# A nanobody against ribonuclease VapC

The starting design is a nanobody that sits against a mostly helical face of ribonuclease VapC from Acidobacteriota, touching it with all three CDR loops and part of the framework.

Target sequence: MKGYLLDTNVVSELRKGDRGNRKLAEWYRQRAKRELFLSVITLAEIRRGIALIQRRDPLQAAVLERWCETLQTEFGRVGHLLPVAPAEASVWGGLMALRTLPILDAFLAATARTHQLTLVTRNEEDFAGLPIDLVNPFA

Starting nanobody: QVQLQESGGGLVQAGGSLRLSCAVSGINDPASLFYWYRQAPGKQRELVAIIDEDGRTNYADSAKGRFTISRDNTKNTVYLQMDNLKPEDTAVYYCNADLFGFNYWGQGTQVTVSS

Computed backbone of the complex, before any changes:
């Protein structure tokens, strides 16, 4: 299956749209939406960020909440919001035995490998040497 | 190609009203979120209002009680009704539409409120 798993930093930059990184915006416009996938790990990271700012900037937290809800609905509606299941856990164990990574990055890598997706990231070195396909649209 | 076109700006006296519109073309599905932002000369762009596809809204404090965001999904259009306008509302107003996490921006429409 041809497809792209977006890491959390990529999703956050996509939110900036035409006012964000120009190379990412150009890459995004050339993708069919059916090619794009999210992990539940990315939703978890976004939800953590919303919770951290809730007190000091409740308007921004509400904006991010609406945005996060639409990501969940849009990607979920087309079956492209990927869970962490036993298959991902098995791949995760194998990847972490090859090279120690931050726990959540390893789950993103495991999700990409499980579903034969290309992981889209700004930080290629974070995943160097792992048996996964990478693309960095920021380069 | 997705494009956003604002209209409805102009010059108005303090206390007056304007209704801004923003039509989205180049897509078949309604936008998931619409936003209105504004930017006054020499100031940072600020959020004014947001509306999701279920019609739920949020407003900046400066807009509450005076501005109303609404949408027409059959026309893929968002509106900003601005009442009791004040000189400090003078700004370029931008619409923004969100699809699959990506935000598309309009070119902006000038609103000028005279004393």
């Amino acid at each position: 299956m041809k497809g792209y798993l977006l890491d959390t930093n990529v999703v956050s930059e996509l939110r900036k749209g035409d006012r964000g990184n120009r190379k990412l915006a150009e890459w995004y416009r050339q993708r069919a939406k059916r090619e794009l996938f999210l992990s539940v790990i990315t939703l978890a990271e976004i939800r953590r960020g919303i919770a951290l700012i809730q007190r000091r900037d409740p308007l921004q937290a509400a904006v991010l909440e609406r945005w996060c809800e639409t990501l969940q609905t849009e990607f979920g509606r087309v079956g492209h919001l990927l869970p962490v299941a036993p298959a991902e856990a098995s791949v995760w164990g194998g990847l972490m035995a090859l090279r120690t990574l931050p726990i959540l990055d390893a789950f993103l890598a495991a999700t990409a490998r499980t579903h034969q997706l290309t992981l889209v990231t700004r930080n290629e070195e974070d995943f160097a040497g792992l048996p996964i396909d990478l693309v960095n649209p920021f380069a | 190609q997705v494009q956003l076109q604002e209209s409805g700006g102009g010059l108005v006296q303090a206390g007056g009203s304007l209704r801004l519109s923003c039509a989205v073309s180049g897509i078949n599905d309604p936008a998931s979120l619409f936003y209105w932002y504004r930017q006054a000369p020499g100031k940072q762009r600020e959020l004014v209002a947001i509306i999701d596809e279920d019609g739920r809204t949020n407003y900046a404090d400066s807009a509450k009680g005076r501005f109303t965001i609404s949408r027409d999904n059959t026309k893929n259009t968002v509106y900003l009704q601005m009442d009791n306008l004040k000189p400090e509302d003078t700004a370029v107003y931008y619409c923004n539409a969100d699809l699959f996490g990506f935000n598309y921006w309009g070119q902006g429409t000038q609103v000028t409120v005279s004393s």

Numbering runs sequentially along each chain and follows no antibody scheme. CDR1 and CDR2 lie along the target helix carrying Val63, Arg66, Trp67, Thr70 and Glu74. CDR3 reaches from the far end of that helix to the target's Tyr28 and the stretch from Leu14 to Asp18. All structures and outcomes here are computed, and none has been confirmed by experiment. Each edit is made on the current lead, initially this starting design.

## CDR3 and CDR1 around the target's Lys33

The first design changes Phe100 to Pro in CDR3, and predicted affinity falls. The phenylalanine rests against the target's Lys33, Glu74 and Phe75, and its backbone hydrogen-bonds to Glu74. With proline the nanobody cannot be placed reliably, so there are no new contacts to read. Losing the aromatic ring and constraining the backbone are both plausible costs.

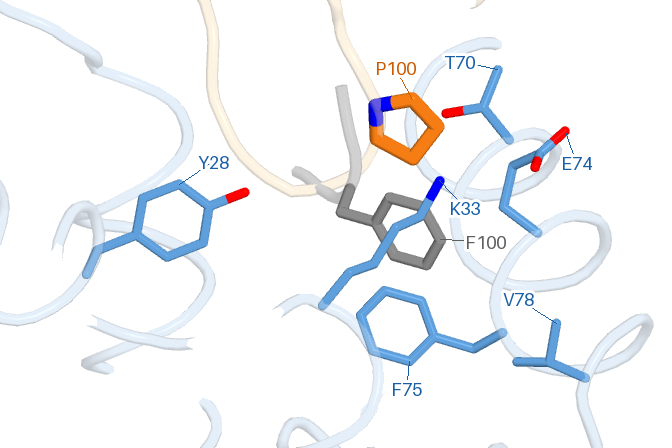
Phe100 to Pro, with the old side chain gray, the new one orange, and target residues including Lys33, Glu74 and Phe75 blue. Here and below, any dashes link polar atoms that lie close in one sampled model; only those that persist from model to model count as bonds in the text.

With Phe100 to Val, predicted affinity falls sharply. Again no dependable binding arrangement emerges. Valine is hydrophobic and keeps an ordinary backbone, so the two replacements together suggest that this site needs the reach and flat surface of the phenyl ring. Phe100 stays.

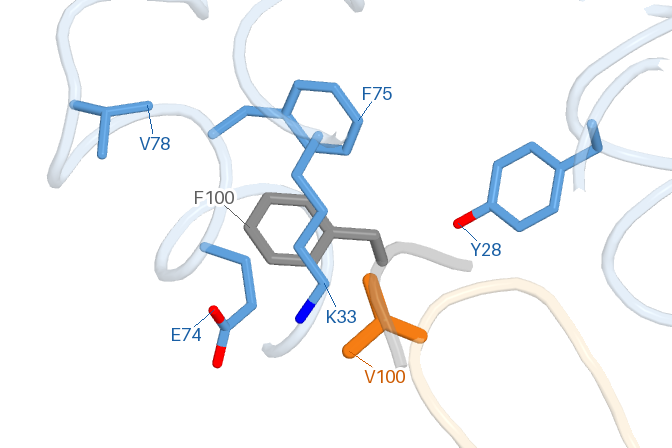
Phe100 to Val, beside the target's Tyr28, Lys33, Glu74, Phe75 and Val78.

Next door, Leu99 to His raises predicted affinity. Leucine offers only a backbone hydrogen bond to the target's Tyr28; histidine keeps it and also leans against Lys33. The binder's Phe100 gains a backbone bond to Tyr28 and contact with Val78, while its Asn103 pairs backbones with the target's Leu14. The whole loop seems to seat better, and this design becomes the current lead.

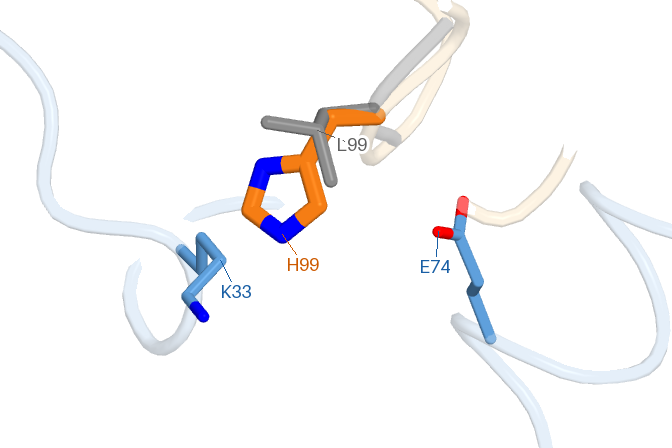
Leu99 to His, with the target's Lys33 and Glu74.

Predicted affinity rises when the edit is Asp29 to Gly, in CDR1. In the current lead the aspartate forms a salt bridge with the target's Lys33, whereas glycine has no consistent partner. At the target's Arg66, the binder's Asp52 gains a packing contact and its Arg56 loses a backbone hydrogen bond. These contacts do not explain the gain, though glycine may let the loop relax. Gly29 is carried forward with His99.

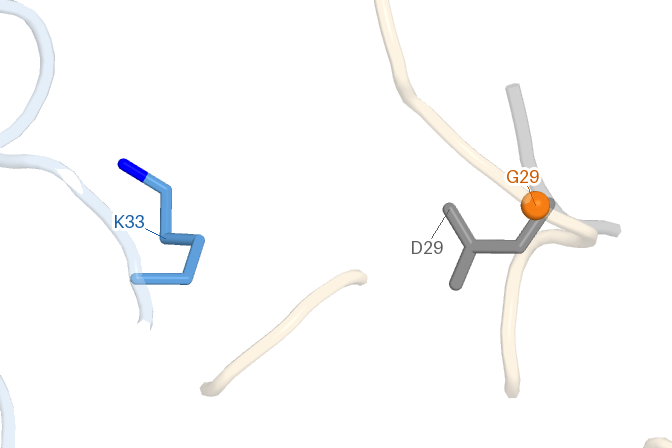
Asp29 to Gly, with the target's Lys33.

## CDR1 and CDR2 along the Arg66 helix

Changing Leu33 to Ser in CDR1 brings a large fall in predicted affinity. Leucine lies across the target's Arg66, Trp67 and Thr70, while serine only grazes Arg66 and Thr70. CDR3 picks up contacts with Trp67 and Thr70 but loses those with Val78 and the backbone of Arg15. A small polar group probably cannot cover this patch as leucine does, and the edit is dropped.

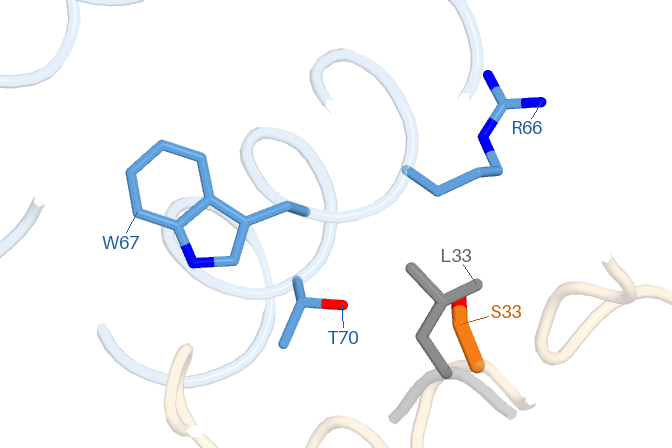
Leu33 to Ser, beside the target's Arg66, Trp67 and Thr70.

In CDR2, Arg56 to Lys lowers predicted affinity. Both side chains lie against the target's Arg66 despite sharing its charge, but only arginine forms a salt bridge with Glu69. The binder's Tyr35 also comes away from the target's Val63. Lysine may keep the cost of crowding two positive charges without the compensating bridge, so Arg56 remains.

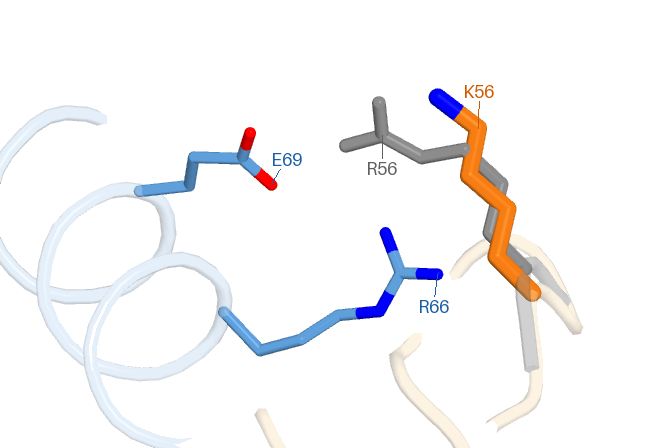
Arg56 to Lys, with the target's Arg66 and Glu69.

Ile50 to Val, also in CDR2, leaves predicted affinity about level. Isoleucine sits against the target's Val63 and Arg66; valine, one carbon smaller, just brushes Val63. The binder's Phe100 also loses touch with the target's Val78. These contacts appear to matter little, and the current lead is unchanged.

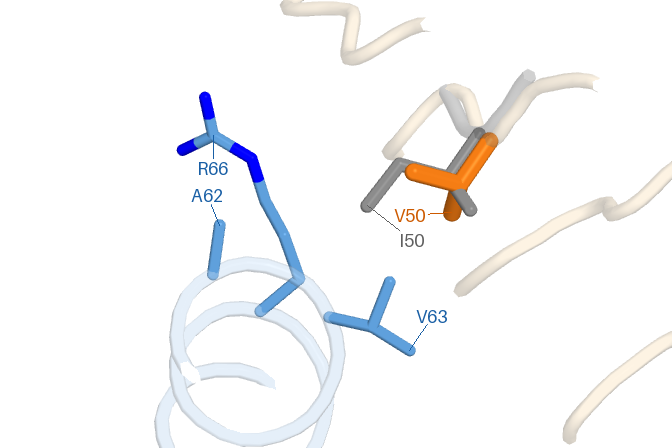
Ile50 to Val, near the target's Ala62, Val63 and Arg66.

## The CDR3 tip beside the target's Tyr28

The next design takes Gly101 to Tyr, and predicted affinity falls. Glycine's backbone hydrogen bond with the target's Arg15 survives, and the new ring meets Tyr28, Leu71 and Phe75. Its neighbors in the binder give ground, however: His99 loses its backbone bond to Tyr28, and Phe100 loses its bond to Glu74 and its contact with Phe75. The ring seems to make room by displacing the loop, and it is not kept.

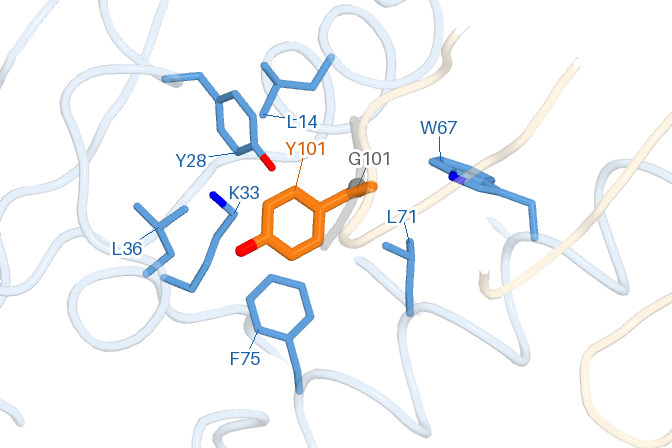
Gly101 to Tyr, among target residues including Tyr28, Trp67, Leu71 and Phe75.

Predicted affinity falls steeply with Phe102 to Trp. Phenylalanine nestles among the target's Leu14, Gly17, Asp18, Ala25, Tyr28 and Arg29, and tryptophan touches all of these except Arg29. That small difference hardly accounts for so large a fall. The bigger indole may fit poorly in a space that suits a phenyl ring. Phe102 is retained.

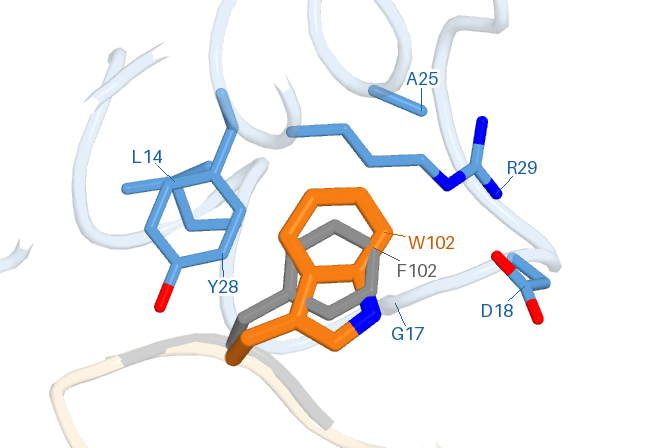
Phe102 to Trp, with the target's Leu14, Gly17, Asp18, Ala25, Tyr28 and Arg29.

## The helix face from Trp67 to Arg77

Back in CDR1, Ser32 to Tyr sends predicted affinity far down. Serine tucks against the target's Thr70 and Glu74 and hydrogen-bonds to the glutamate. Tyrosine touches both and adds Thr73, but its hydrogen bond goes to Arg77 instead, and the binder's Tyr35 loses contact with Val63. A short hydroxyl side chain that can bond to Glu74 appears more useful than extra surface, so serine stays.

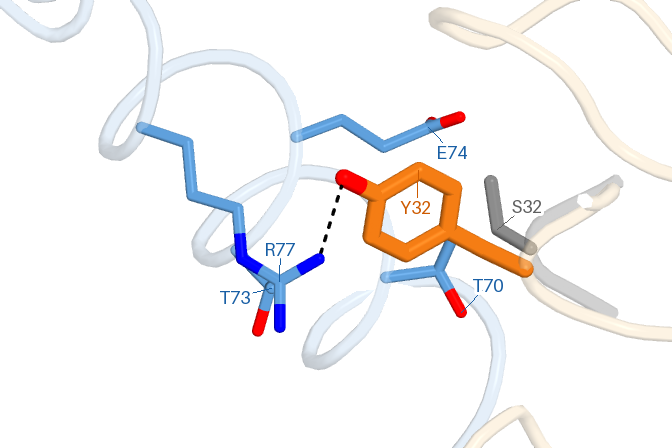
Ser32 to Tyr, beside the target's Thr70, Thr73, Glu74 and Arg77.

For Asp98 to Trp, in CDR3, the fall in predicted affinity is large. Aspartate only skims the target's Trp67 and Glu74, whereas tryptophan presses against Arg15 and Trp67. Although hydrogen bonds appear elsewhere, the binder's Leu33, Ile50 and Asp52 lose their packing against Trp67, Val63 and Arg66 respectively. The indole probably disturbs how CDR1 and CDR2 sit on the helix, and the edit is discarded.

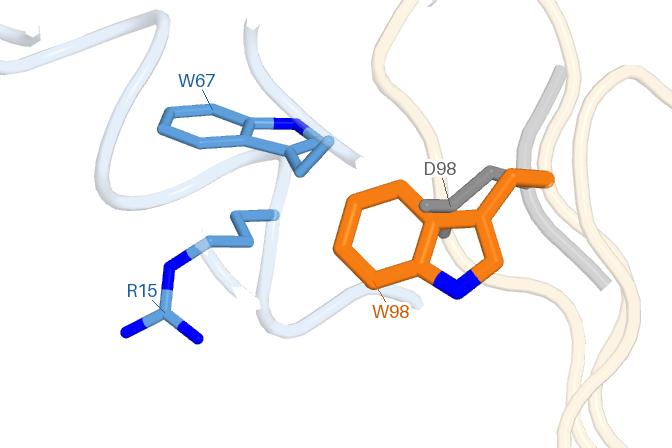
Asp98 to Trp, with the target's Arg15 and Trp67.

With Ser32 to Asp, predicted affinity falls a long way. Aspartate still lies against the target's Thr70 and Glu74, but the hydrogen bond to Glu74 gives way to a close approach of negative charges. The binder's Glu53 now sits near that glutamate too, and its His99 and Phe100 lose backbone bonds to Tyr28 and Glu74. Repulsion likely adds to the cost of the serine bond that both replacements give up. Ser32 remains.

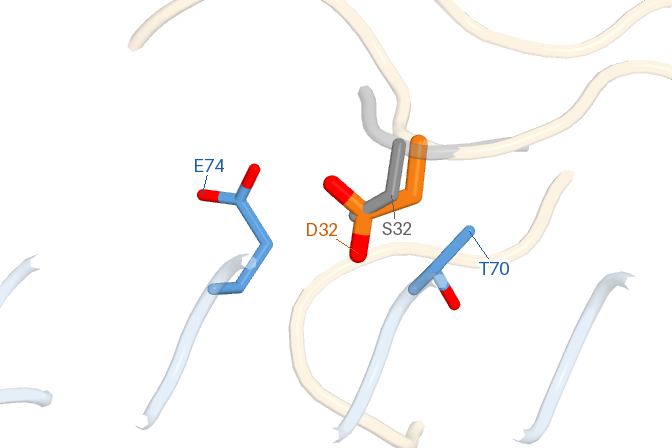
Ser32 to Asp, beside the target's Thr70 and Glu74.

Gly101 to Ala, at the CDR3 tip, makes predicted affinity rise. The backbone bond with the target's Arg15 is absent in this model, but the new methyl group meets Phe75, and the neighbors keep the contacts that tyrosine cost them. There seems to be a hydrophobic gap here with room for only a small group. Ala101 joins His99 and Gly29 in the current lead.

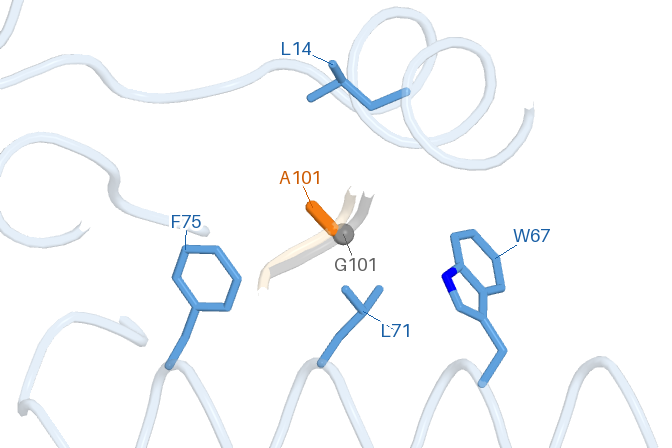
Gly101 to Ala, among the target's Leu14, Trp67, Leu71 and Phe75.

Predicted affinity hardly moves with Arg56 to Asn. Asparagine makes only glancing contact with the target's Arg66, giving up both the salt bridge to Glu69 and the repulsion from Arg66. Those changes may roughly cancel, which would fit the poorer result for lysine, where the bridge goes and the repulsion stays. The current lead keeps arginine.

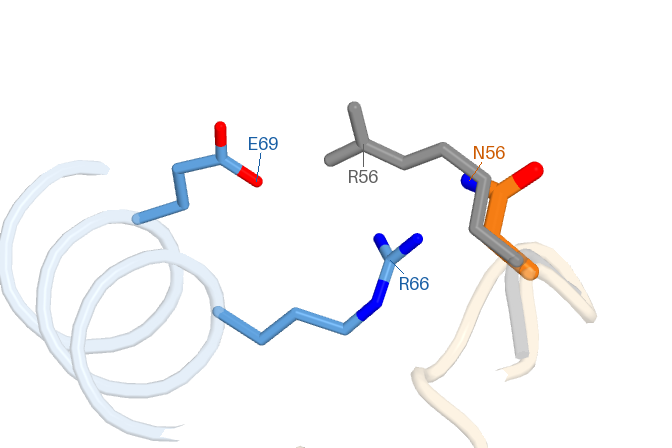
Arg56 to Asn, with the target's Arg66 and Glu69.

Lengthening Asp98 to Glu leaves predicted affinity much the same. Aspartate is in faint contact with the target's Trp67, and glutamate extends this just as faintly to Thr70 and Leu71. The binder's Arg45 and Trp105 gain contacts with the target's Arg19 and Lys16, to no evident benefit. Either acid seems to be tolerated, and Asp98 stays.

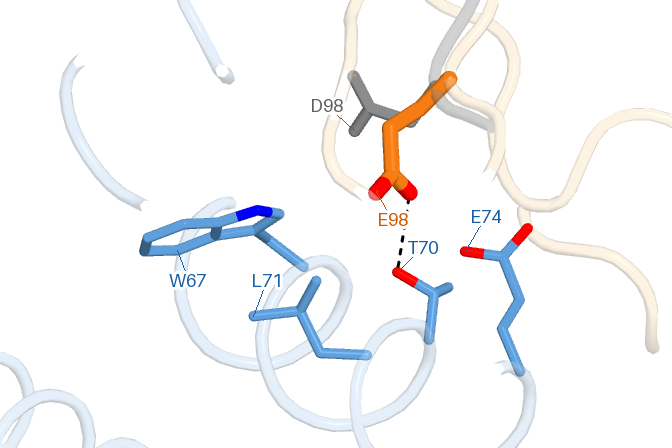
Asp98 to Glu, near the target's Trp67, Thr70, Leu71 and Glu74.

## The end of CDR3 and the adjoining framework

Asn103 to Gly gives a rise in predicted affinity. In the current lead, asparagine rests against the target's Arg15; glycine instead makes a backbone-to-backbone hydrogen bond with Leu14. Around it, the binder's Tyr35 bonds to Arg15, its Trp105 bonds to the backbone of Lys16, and its Arg45 settles against Arg19. Removing the side chain plausibly lets this flank draw closer to the target. Gly103 is carried forward.

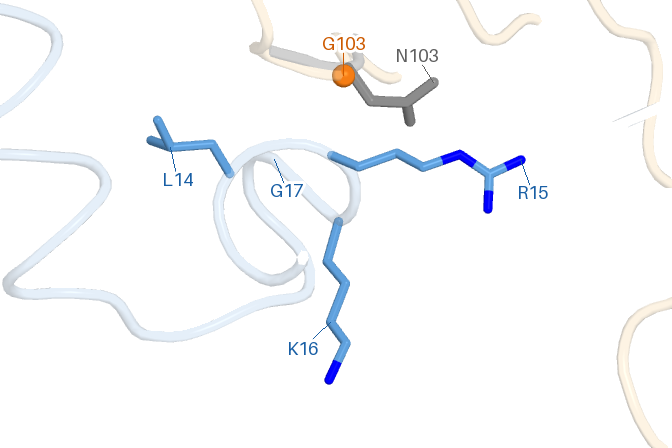
Asn103 to Gly, with the target's Leu14, Arg15, Lys16 and Gly17.

Changing Tyr104 to Met lowers predicted affinity. Tyrosine only brushes the target's Tyr28 and Lys33, and methionine makes no lasting contact. The binder's Tyr35 regains contact with Val63, but its Arg45 no longer rests against Arg19, and its His99 and Trp105 lose hydrogen bonds to Glu74 and Lys16. The tyrosine may therefore help by holding the loop in shape, and it stays.

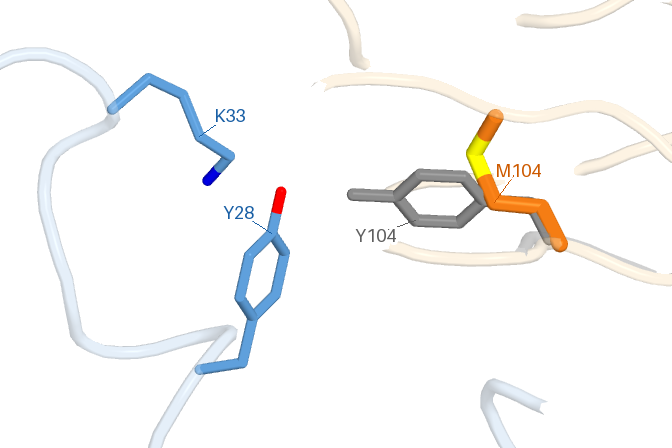
Tyr104 to Met, near the target's Tyr28 and Lys33.

## The interface as a whole

The best design combines Asp29 to Gly, Leu99 to His, Gly101 to Ala and Asn103 to Gly. Its predicted affinity is far above that of the starting design, and its interface is modelled with confidence, including a restored backbone bond between the binder's Ala101 and the target's Arg15.

Final nanobody: QVQLQESGGGLVQAGGSLRLSCAVSGINGPASLFYWYRQAPGKQRELVAIIDEDGRTNYADSAKGRFTISRDNTKNTVYLQMDNLKPEDTAVYYCNADHFAFGYWGQGTQVTVSS

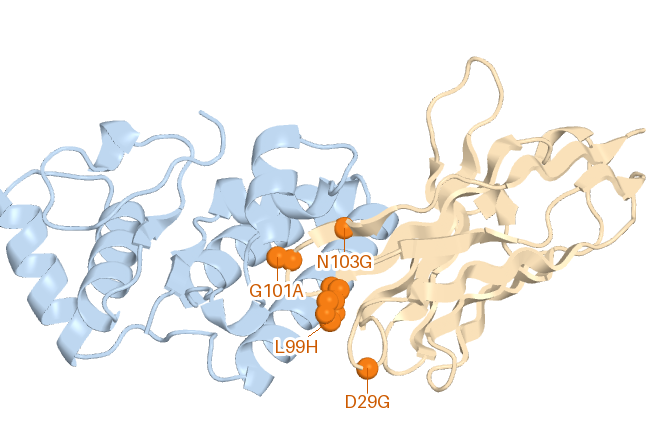
The whole final complex, with the target pale blue, the binder pale orange, and side chains that differ from the start as orange spheres.

The predictions favor a binder that grips this target with a closely fitted CDR3. Phenylalanine is preferred at position 100, against the target's Lys33, Glu74 and Phe75, and at 102, among Leu14, Ala25 and Tyr28. Around those rings, the favored residues are histidine at 99, within bonding reach of the target's Glu74, a small alanine at 101, and glycine at 103, where the two backbones meet. Tyrosine at 104 and glycine at 29 are also preferred, probably for their effects on loop shape.

Along the target's Arg66 helix, the predictions favor a hydrophobic leucine at binder position 33 and a small, neutral hydrogen-bond donor, serine, at 32. There is more latitude at 50, which takes isoleucine or valine, at 56, which takes arginine or asparagine, and at 98, which takes either acid.

They disfavor shrinking the binder's Leu33 or Phe100, placing an acid at 32 beside the target's Glu74, and keeping a positive charge at 56 that does not bridge to Glu69. They also disfavor added aromatic bulk at 32, 98, 101 and 102: even where a larger ring finds new contacts, existing ones are lost and predicted affinity falls.